# Mutating a minibinder against a bacterial four helix bundle protein

The target was a bacterial four helix bundle protein: MQNGAVKGRHGEDLEERLLDFAARAGKVVDALPSTRLGRHIASQLVRSGTSPAPNYSEACAGESIKDFIHKLGIALKELRESRSWIKLILKADLLPEHRMSGLLDEVNQLCNIIGKSIVTAKVNQARPTQPRET

The starting binder was: MSKYPKLHDRMAESPMFSLKVFFLVFKLQREVSLARQRGEISYEEYKRKHDERAEKIMELVEKSKSPEELYERVKKAFS

The predicted pose of the binder on its target:
């Protein structure tokens, strides 16, 4: 995280997007068929879709860059899993594409945002001092 | 085996019930997390309050026989 570049409003905005993602995943779960595959995906997507928001919230509440990277890593893993379930819903024709495309786009964007945040944090952690300045 | 399985077992078998519990719990924890993000409490206070709320919620889940009972117990405990 660059100094002064990230405002508390940005952290609250991303947390809200992750919570909105959980709500939208819930609507998908509610619409899934009661087949064996539909019930399996519903159970898995609820778990994976609801996990990112609290992990991100804990990352923002912590004090160390290590904990931040760890918690964001968990959030990213769960977003990627959610994306896999969303793709399976489409591949198995469980819901029509026009109902799923917006959610798939959002999870892709969220994965990219969290992924970039992790990379940036790791770069900053790997350069704790600037040798030419000290 | 009990004819009336514990609520958390029912949660594991019902994705829609699990979602309802998730939103209830997250709403309650959000108060503590926002206070921390705004600098109103220290990390130590955040950790203590967050863990205390999580433990209390788990106790209420164990005691509750239905989603409606859980919602009422949570509202009473955190009002």
């Amino acid at each position: 995280m660059q100094n002064g570049a990230v405002k508390g409003r940005h952290g609250e905005d991303l947390e809200e997007r992750l919570l909105d993602f959980a709500a939208r995943a819930g609507k998908v779960v509610d619409a899934l068929p009661s087949t064996r595959l539909g019930r399996h995906i519903a159970s898995q997507l609820v778990r994976s879709g609801t996990s990112p928001a609290p992990n991100y919230s804990e990352a923002c509440a912590g004090e160390s860059i290590k904990d931040f990277i760890h918690k964001l890593g968990i959030a990213l893993k769960e977003l990627r899993e959610s994306r896999s379930w969303i793709k399976l819903i489409l591949k198995a024709d469980l819901l029509p594409e026009h109902r799923m495309s917006g959610l798939l786009d959002e999870v892709n964007q969220l994965c990219n945002i969290i992924g970039k945040s992790i990379v940036t944090a790791k770069v900053n952690q790997a350069r704790p001092t600037q040798p030419r300045e000290t | 085996m009990s004819k009336y399985p514990k609520l958390h077992d029912r949660m594991a078998e019902s994705p829609m019930f699990s979602l309802k519990v998730f939103f209830l719990v997250f709403k309650l924890q959000r108060e503590v997390s926002l206070a921390r993000q705004r600098g109103e409490i220290s990390y130590e206070e955040y950790k203590r309050k967050h863990d205390e709320r999580a433990e209390k919620i788990m106790e209420l889940v164990e005691k509750s026989k239905s989603p409606e009972e859980l919602y009422e117990r949570v509202k009473k405990a955190f009002s």

Nothing here was measured; the structures and the effects of the mutations are all predictions.

## 1. P15G and Q37A

Together, P15G and Q37A had a large positive predicted effect. P15, in a binder loop, had rested against target A42, S43 and V46, while Q37, on helix 2, had hydrogen-bonded to target E15 and touched C60. Neither replacement kept a steady contact.

The binder shifted, gaining a hydrogen bond from S2 to target E58 and packing of Y4 and H8 against target P54 and R47, respectively. Binder M16, L19 and F23 lost their respective contacts with target D30, V46 and A22. A more flexible loop may have allowed the new pose, but neither mutation could be credited alone. The double mutant became the parent.

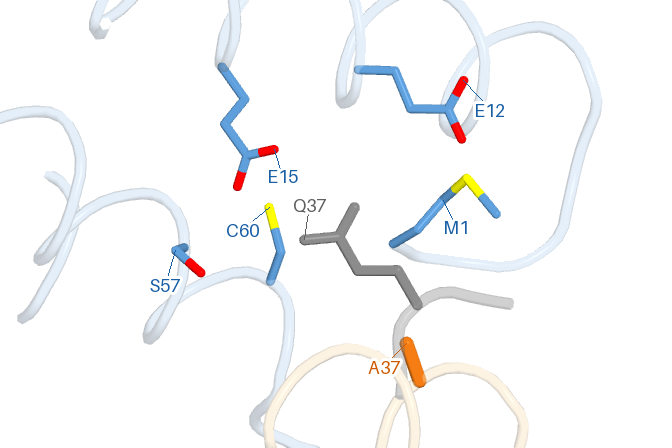
Q37A, with the old side chain in gray, the new one in orange, and target M1, E12, E15, S57 and C60 in blue. In every panel, a dashed line is a polar contact in that particular model; the description keeps to bonds found in a majority of the models.

## 2. F26W

F26W, on helix 2, was expected to reduce affinity and was dropped. Both rings lay against target E15, L19, A53, P54 and S57, so the contacts did not explain the loss. Possibly the bulkier indole fitted this patch less comfortably.

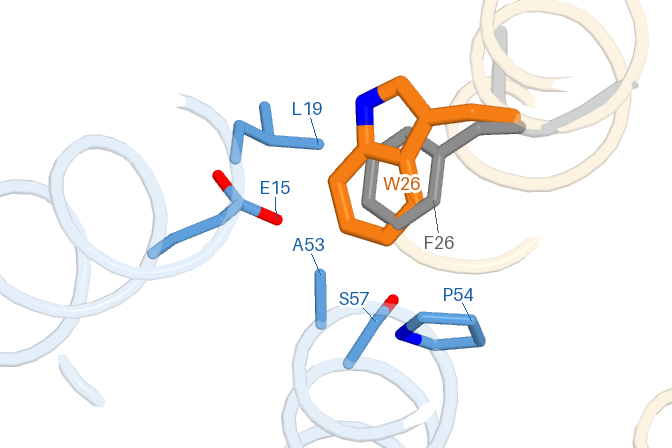
F26W among target E15, L19, A53, P54 and S57.

## 3. D9E

Predicted affinity was essentially unchanged by D9E, on helix 1, and the parent stood. Either acid only grazed target R47; the extra methylene did not turn that proximity into a salt bridge.

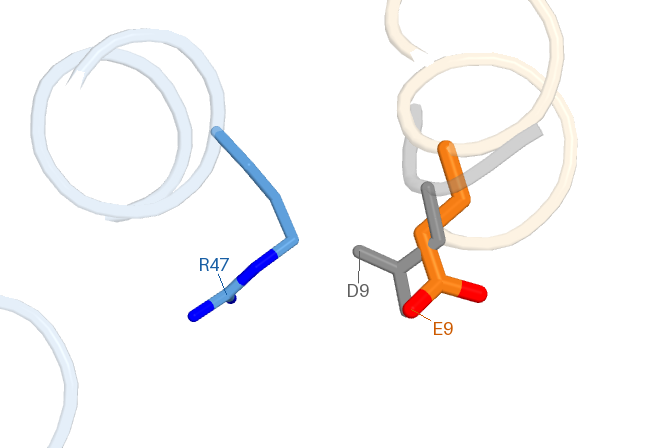
D9E beside target R47.

## 4. Y46I

The predicted effect of Y46I, on helix 3, was strongly negative. Tyrosine had packed against target A61, which isoleucine scarcely reached. Other contacts moved too: binder Y4 lost target P54, and binder H8 exchanged its R47 packing and T50 hydrogen bond for contact with P54. Binder M1 met target K71, and binder Q29 hydrogen-bonded to the P54 backbone, without making up the loss. The ring may therefore have helped seat the whole binder. Y46 was kept.

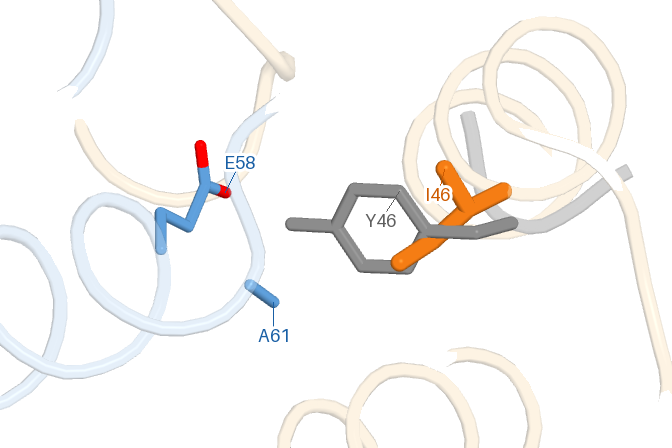
Y46I with target E58 and A61.

## 5. F22L and S33E

Combining F22L and S33E, both on helix 2, was expected to reduce affinity sharply. F22 had spanned target L19, A22, T50 and P54, whereas leucine retained only T50. S33 had brushed target S57 and A61, and glutamate settled against S57. Lost hydrophobic packing was a plausible cause, although this step could not separate the mutations. Neither was carried forward.

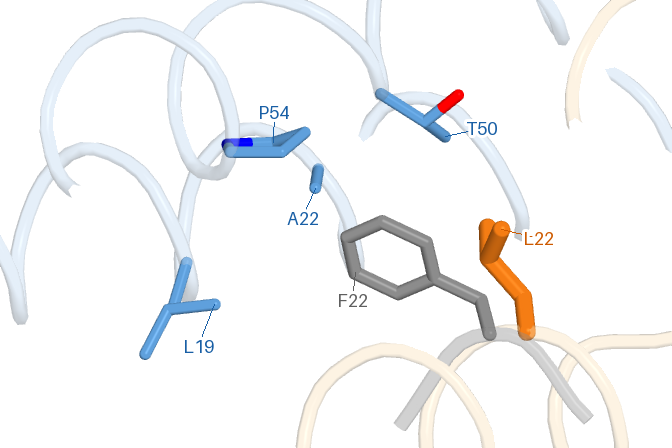
F22L with target L19, A22, T50 and P54.

## 6. A37E

A37E had a positive predicted effect and entered the parent. Where alanine had made no lasting contact, glutamate reached from helix 2 to target C60, and neighbouring binder R36 gained a hydrogen bond to the backbone of target G62. The new acid formed no salt bridge with the target, suggesting that reach mattered more than charge. The original glutamine had also reached C60, but its removal had not been tested alone.

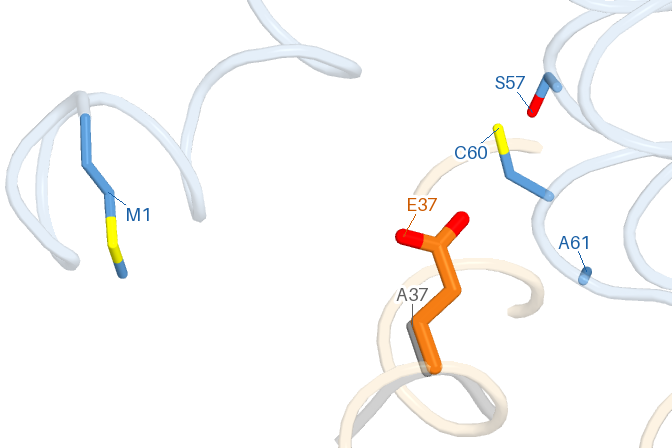
A37E near target M1, S57, C60 and A61.

## 7. F22I

For F22I, the predicted effect was large and negative, so the parent kept phenylalanine. Like leucine, isoleucine held target T50 but lost L19, A22 and P54. Binder F23 picked up target A22, while binder F17 lost T50 and R36 lost its bond to the target G62 backbone. Hydrophobicity alone was apparently insufficient here: the site seemed to need the breadth of the ring.

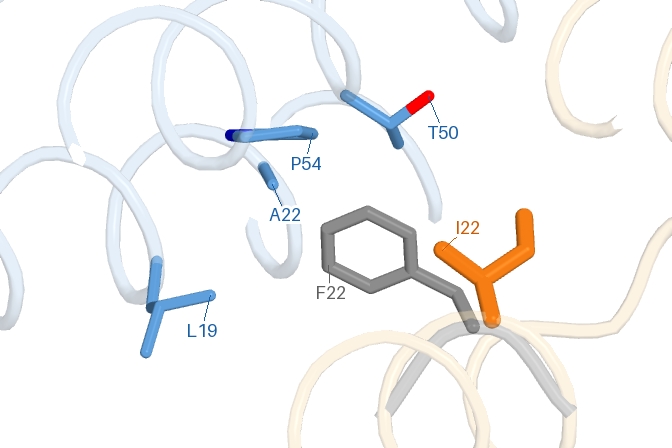
F22I facing target L19, A22, T50 and P54.

## 8. L19M

L19M, on the binder's helix 2, was predicted to be neutral and was not adopted. Leucine had lain against target A23 and G26; the more flexible methionine lay against A22 and T50 instead. One modest packing patch seemed to substitute for another.

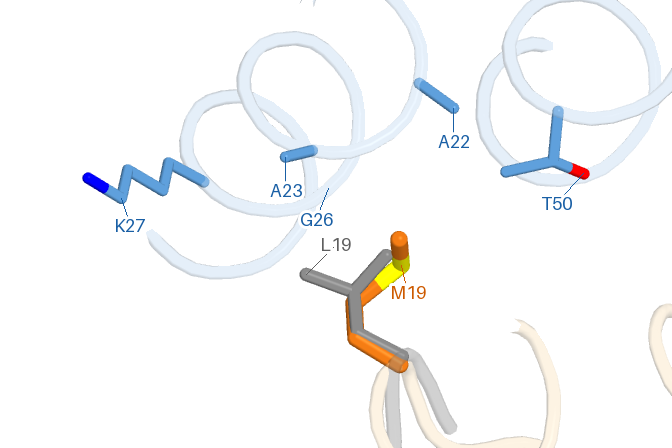
Binder L19M with target A22, A23, G26, K27 and T50.

## 9. R38K

No appreciable change in affinity was expected from R38K, on helix 2. R38 had formed a salt bridge with target E12 in the starting design, but had no stable target partner in the parent. Lysine preserved the charge and found no partner either, and arginine stayed.

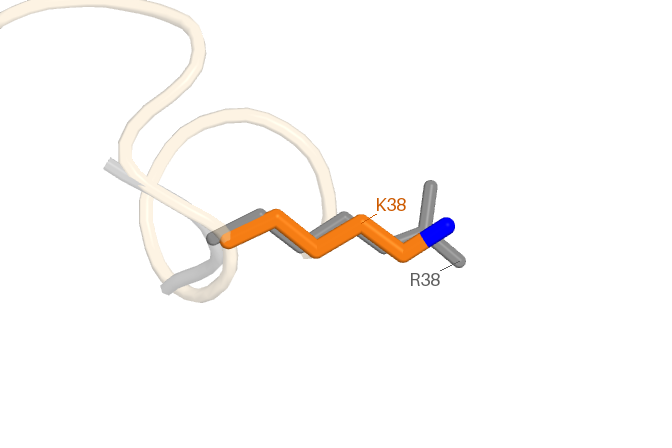
R38K, with no target residue near enough to draw.

## 10. P5S

P5S, on helix 1, was expected to enhance affinity and gave the next parent. Proline had only skimmed target E58 and K71, and serine added an equally faint contact with N55. The clearer gains were remote: binder R30 formed a salt bridge with target E12, and binder E37 reached target A61. Relieving proline's backbone constraint may have let the binder settle differently, though the local contacts did not account for the gain.

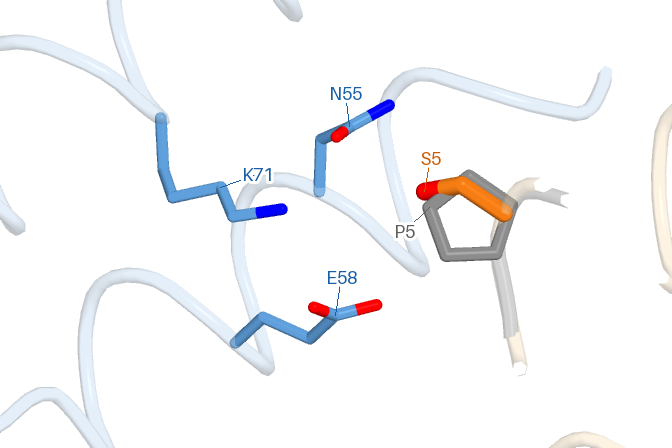
P5S near target N55, E58 and K71.

## 11. R30H

With R30H, on helix 2, predicted affinity stayed about level. Arginine had made salt bridges with target E12 and E15. Histidine kept the packing against E15 and hydrogen-bonded to E15 and S57, while binder S33 also bonded to target S57. These hydrogen bonds apparently compensated for the lost charge pairing. The parent was retained.

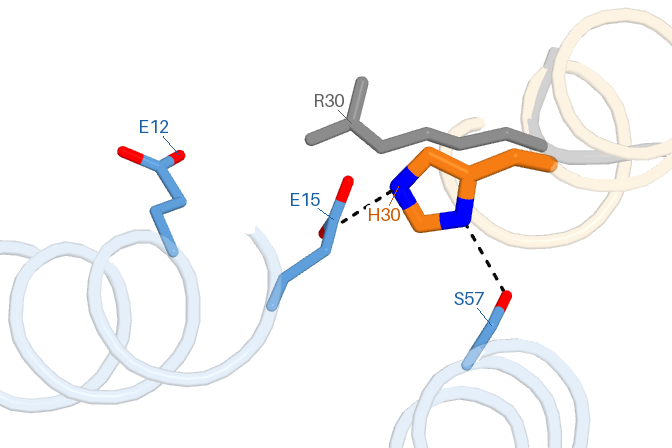
R30H with target E12, E15 and S57.

## 12. E37R

The charge reversal E37R had no clear predicted effect and was set aside. Arginine preserved the packing against target C60 and A61, consistent with length mattering more than charge. It added a salt bridge to target E15, but binder R30 lost its E12 bridge and its E15 packing. The arginines may have competed for the same acidic patch.

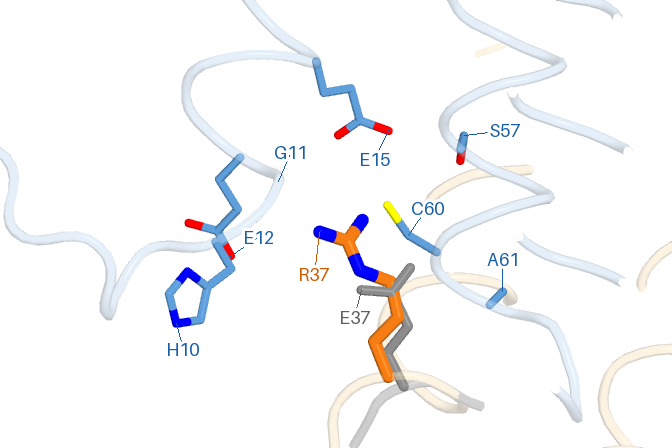
E37R amid target H10, G11, E12, E15, S57, C60 and A61.

## 13. R30K

R30K was expected neither to enhance nor to reduce affinity, and R30 remained. Lysine maintained the packing and salt bridge with target E15 but gave up E12. As with histidine, the E12 bridge looked dispensable, which also made it a doubtful explanation for the gain in step 10.

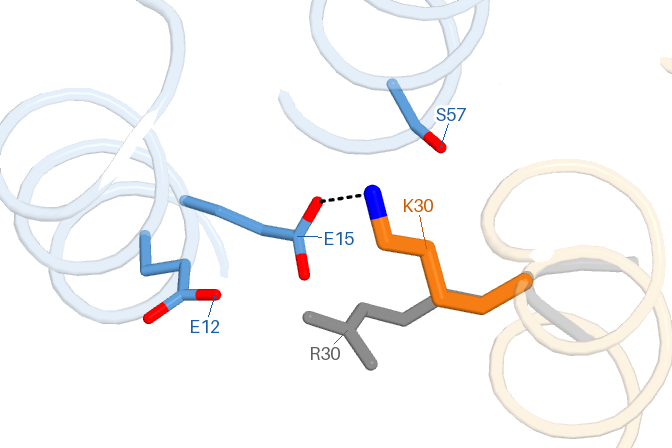
R30K alongside target E12, E15 and S57.

## 14. L34E

The predicted effect of L34E, on helix 2, was negligible. L34 had touched target E12 in the starting design, but now neither leucine nor glutamate engaged the target steadily. Binder R30 lost its bridge to target E12 and binder E37 lost target A61, at no evident cost. The parent was unchanged.

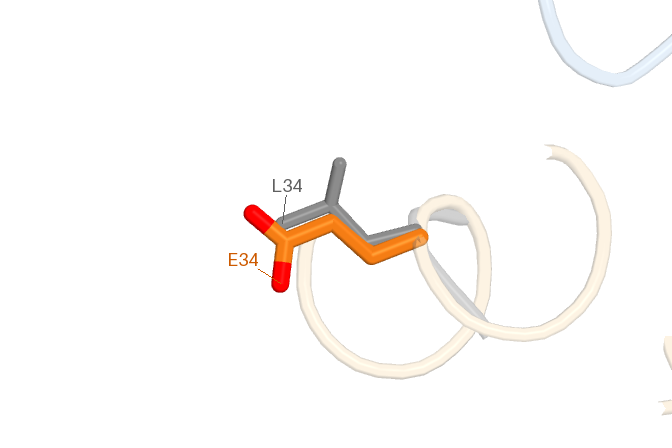
L34E, with no target residue within drawing range.

## 15. F26A

A large reduction in affinity was expected from F26A, which was discarded. The ring had covered target E15, L19, A53, P54 and S57, while alanine made only glancing contact with target L19. Truncation presumably left this largely nonpolar surface unfilled. Taken with the tryptophan result, this suggested a site closely matched to phenylalanine.

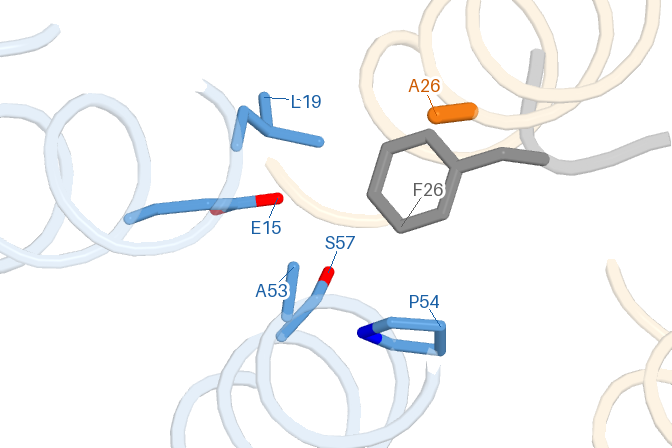
F26A with target E15, L19, A53, P54 and S57.

## 16. F22S

F22S had a strongly negative predicted effect and was not kept. The small, polar serine lost target L19, A22 and P54 and hardly reached T50; binder R30 also lost its bridge to target E12. Every replacement at position 22 had given up the same nonpolar contacts, making them the likely common cause.

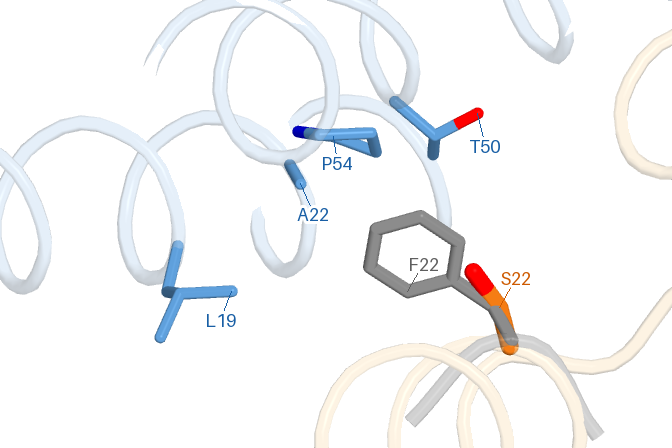
F22S opposite target L19, A22, T50 and P54.

## The final design and what the target wants

The best design came from step 10 and carried P5S, P15G and Q37E, the last by way of alanine. Its interface was modelled with confidence, and the predicted effect relative to the start was strongly positive.

Its sequence was: MSKYSKLHDRMAESGMFSLKVFFLVFKLQREVSLARERGEISYEEYKRKHDERAEKIMELVEKSKSPEELYERVKKAFS

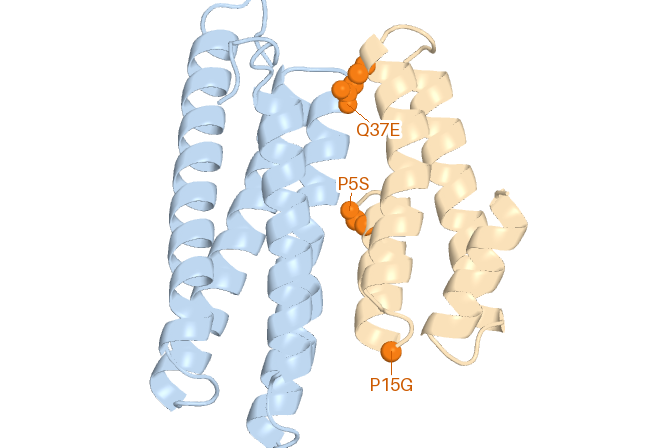
The final complex, with the target pale blue, the binder pale orange and the side chains that differ from the start as orange spheres.

Above all, the predictions favored phenylalanine at binder positions 22 and 26, covering the target surface around L19, A22, T50, A53 and P54, and tyrosine at binder position 46 against target A61. Nearby, they favored a long side chain of either charge at binder position 37, reaching target C60. Binder position 30 accepted arginine, lysine or histidine, each a polar partner for target E15.

They also favored serine over proline at binder position 5, and the shifted pose that brought helix 1 against the target, although G15 was only tested together with Q37A. The mutations tried at binder positions 9, 19, 34 and 38 made little predicted difference. The changes to avoid were aliphatic or small polar residues at 22, a much smaller or a bulkier side chain at 26, and trading the ring at 46 for isoleucine.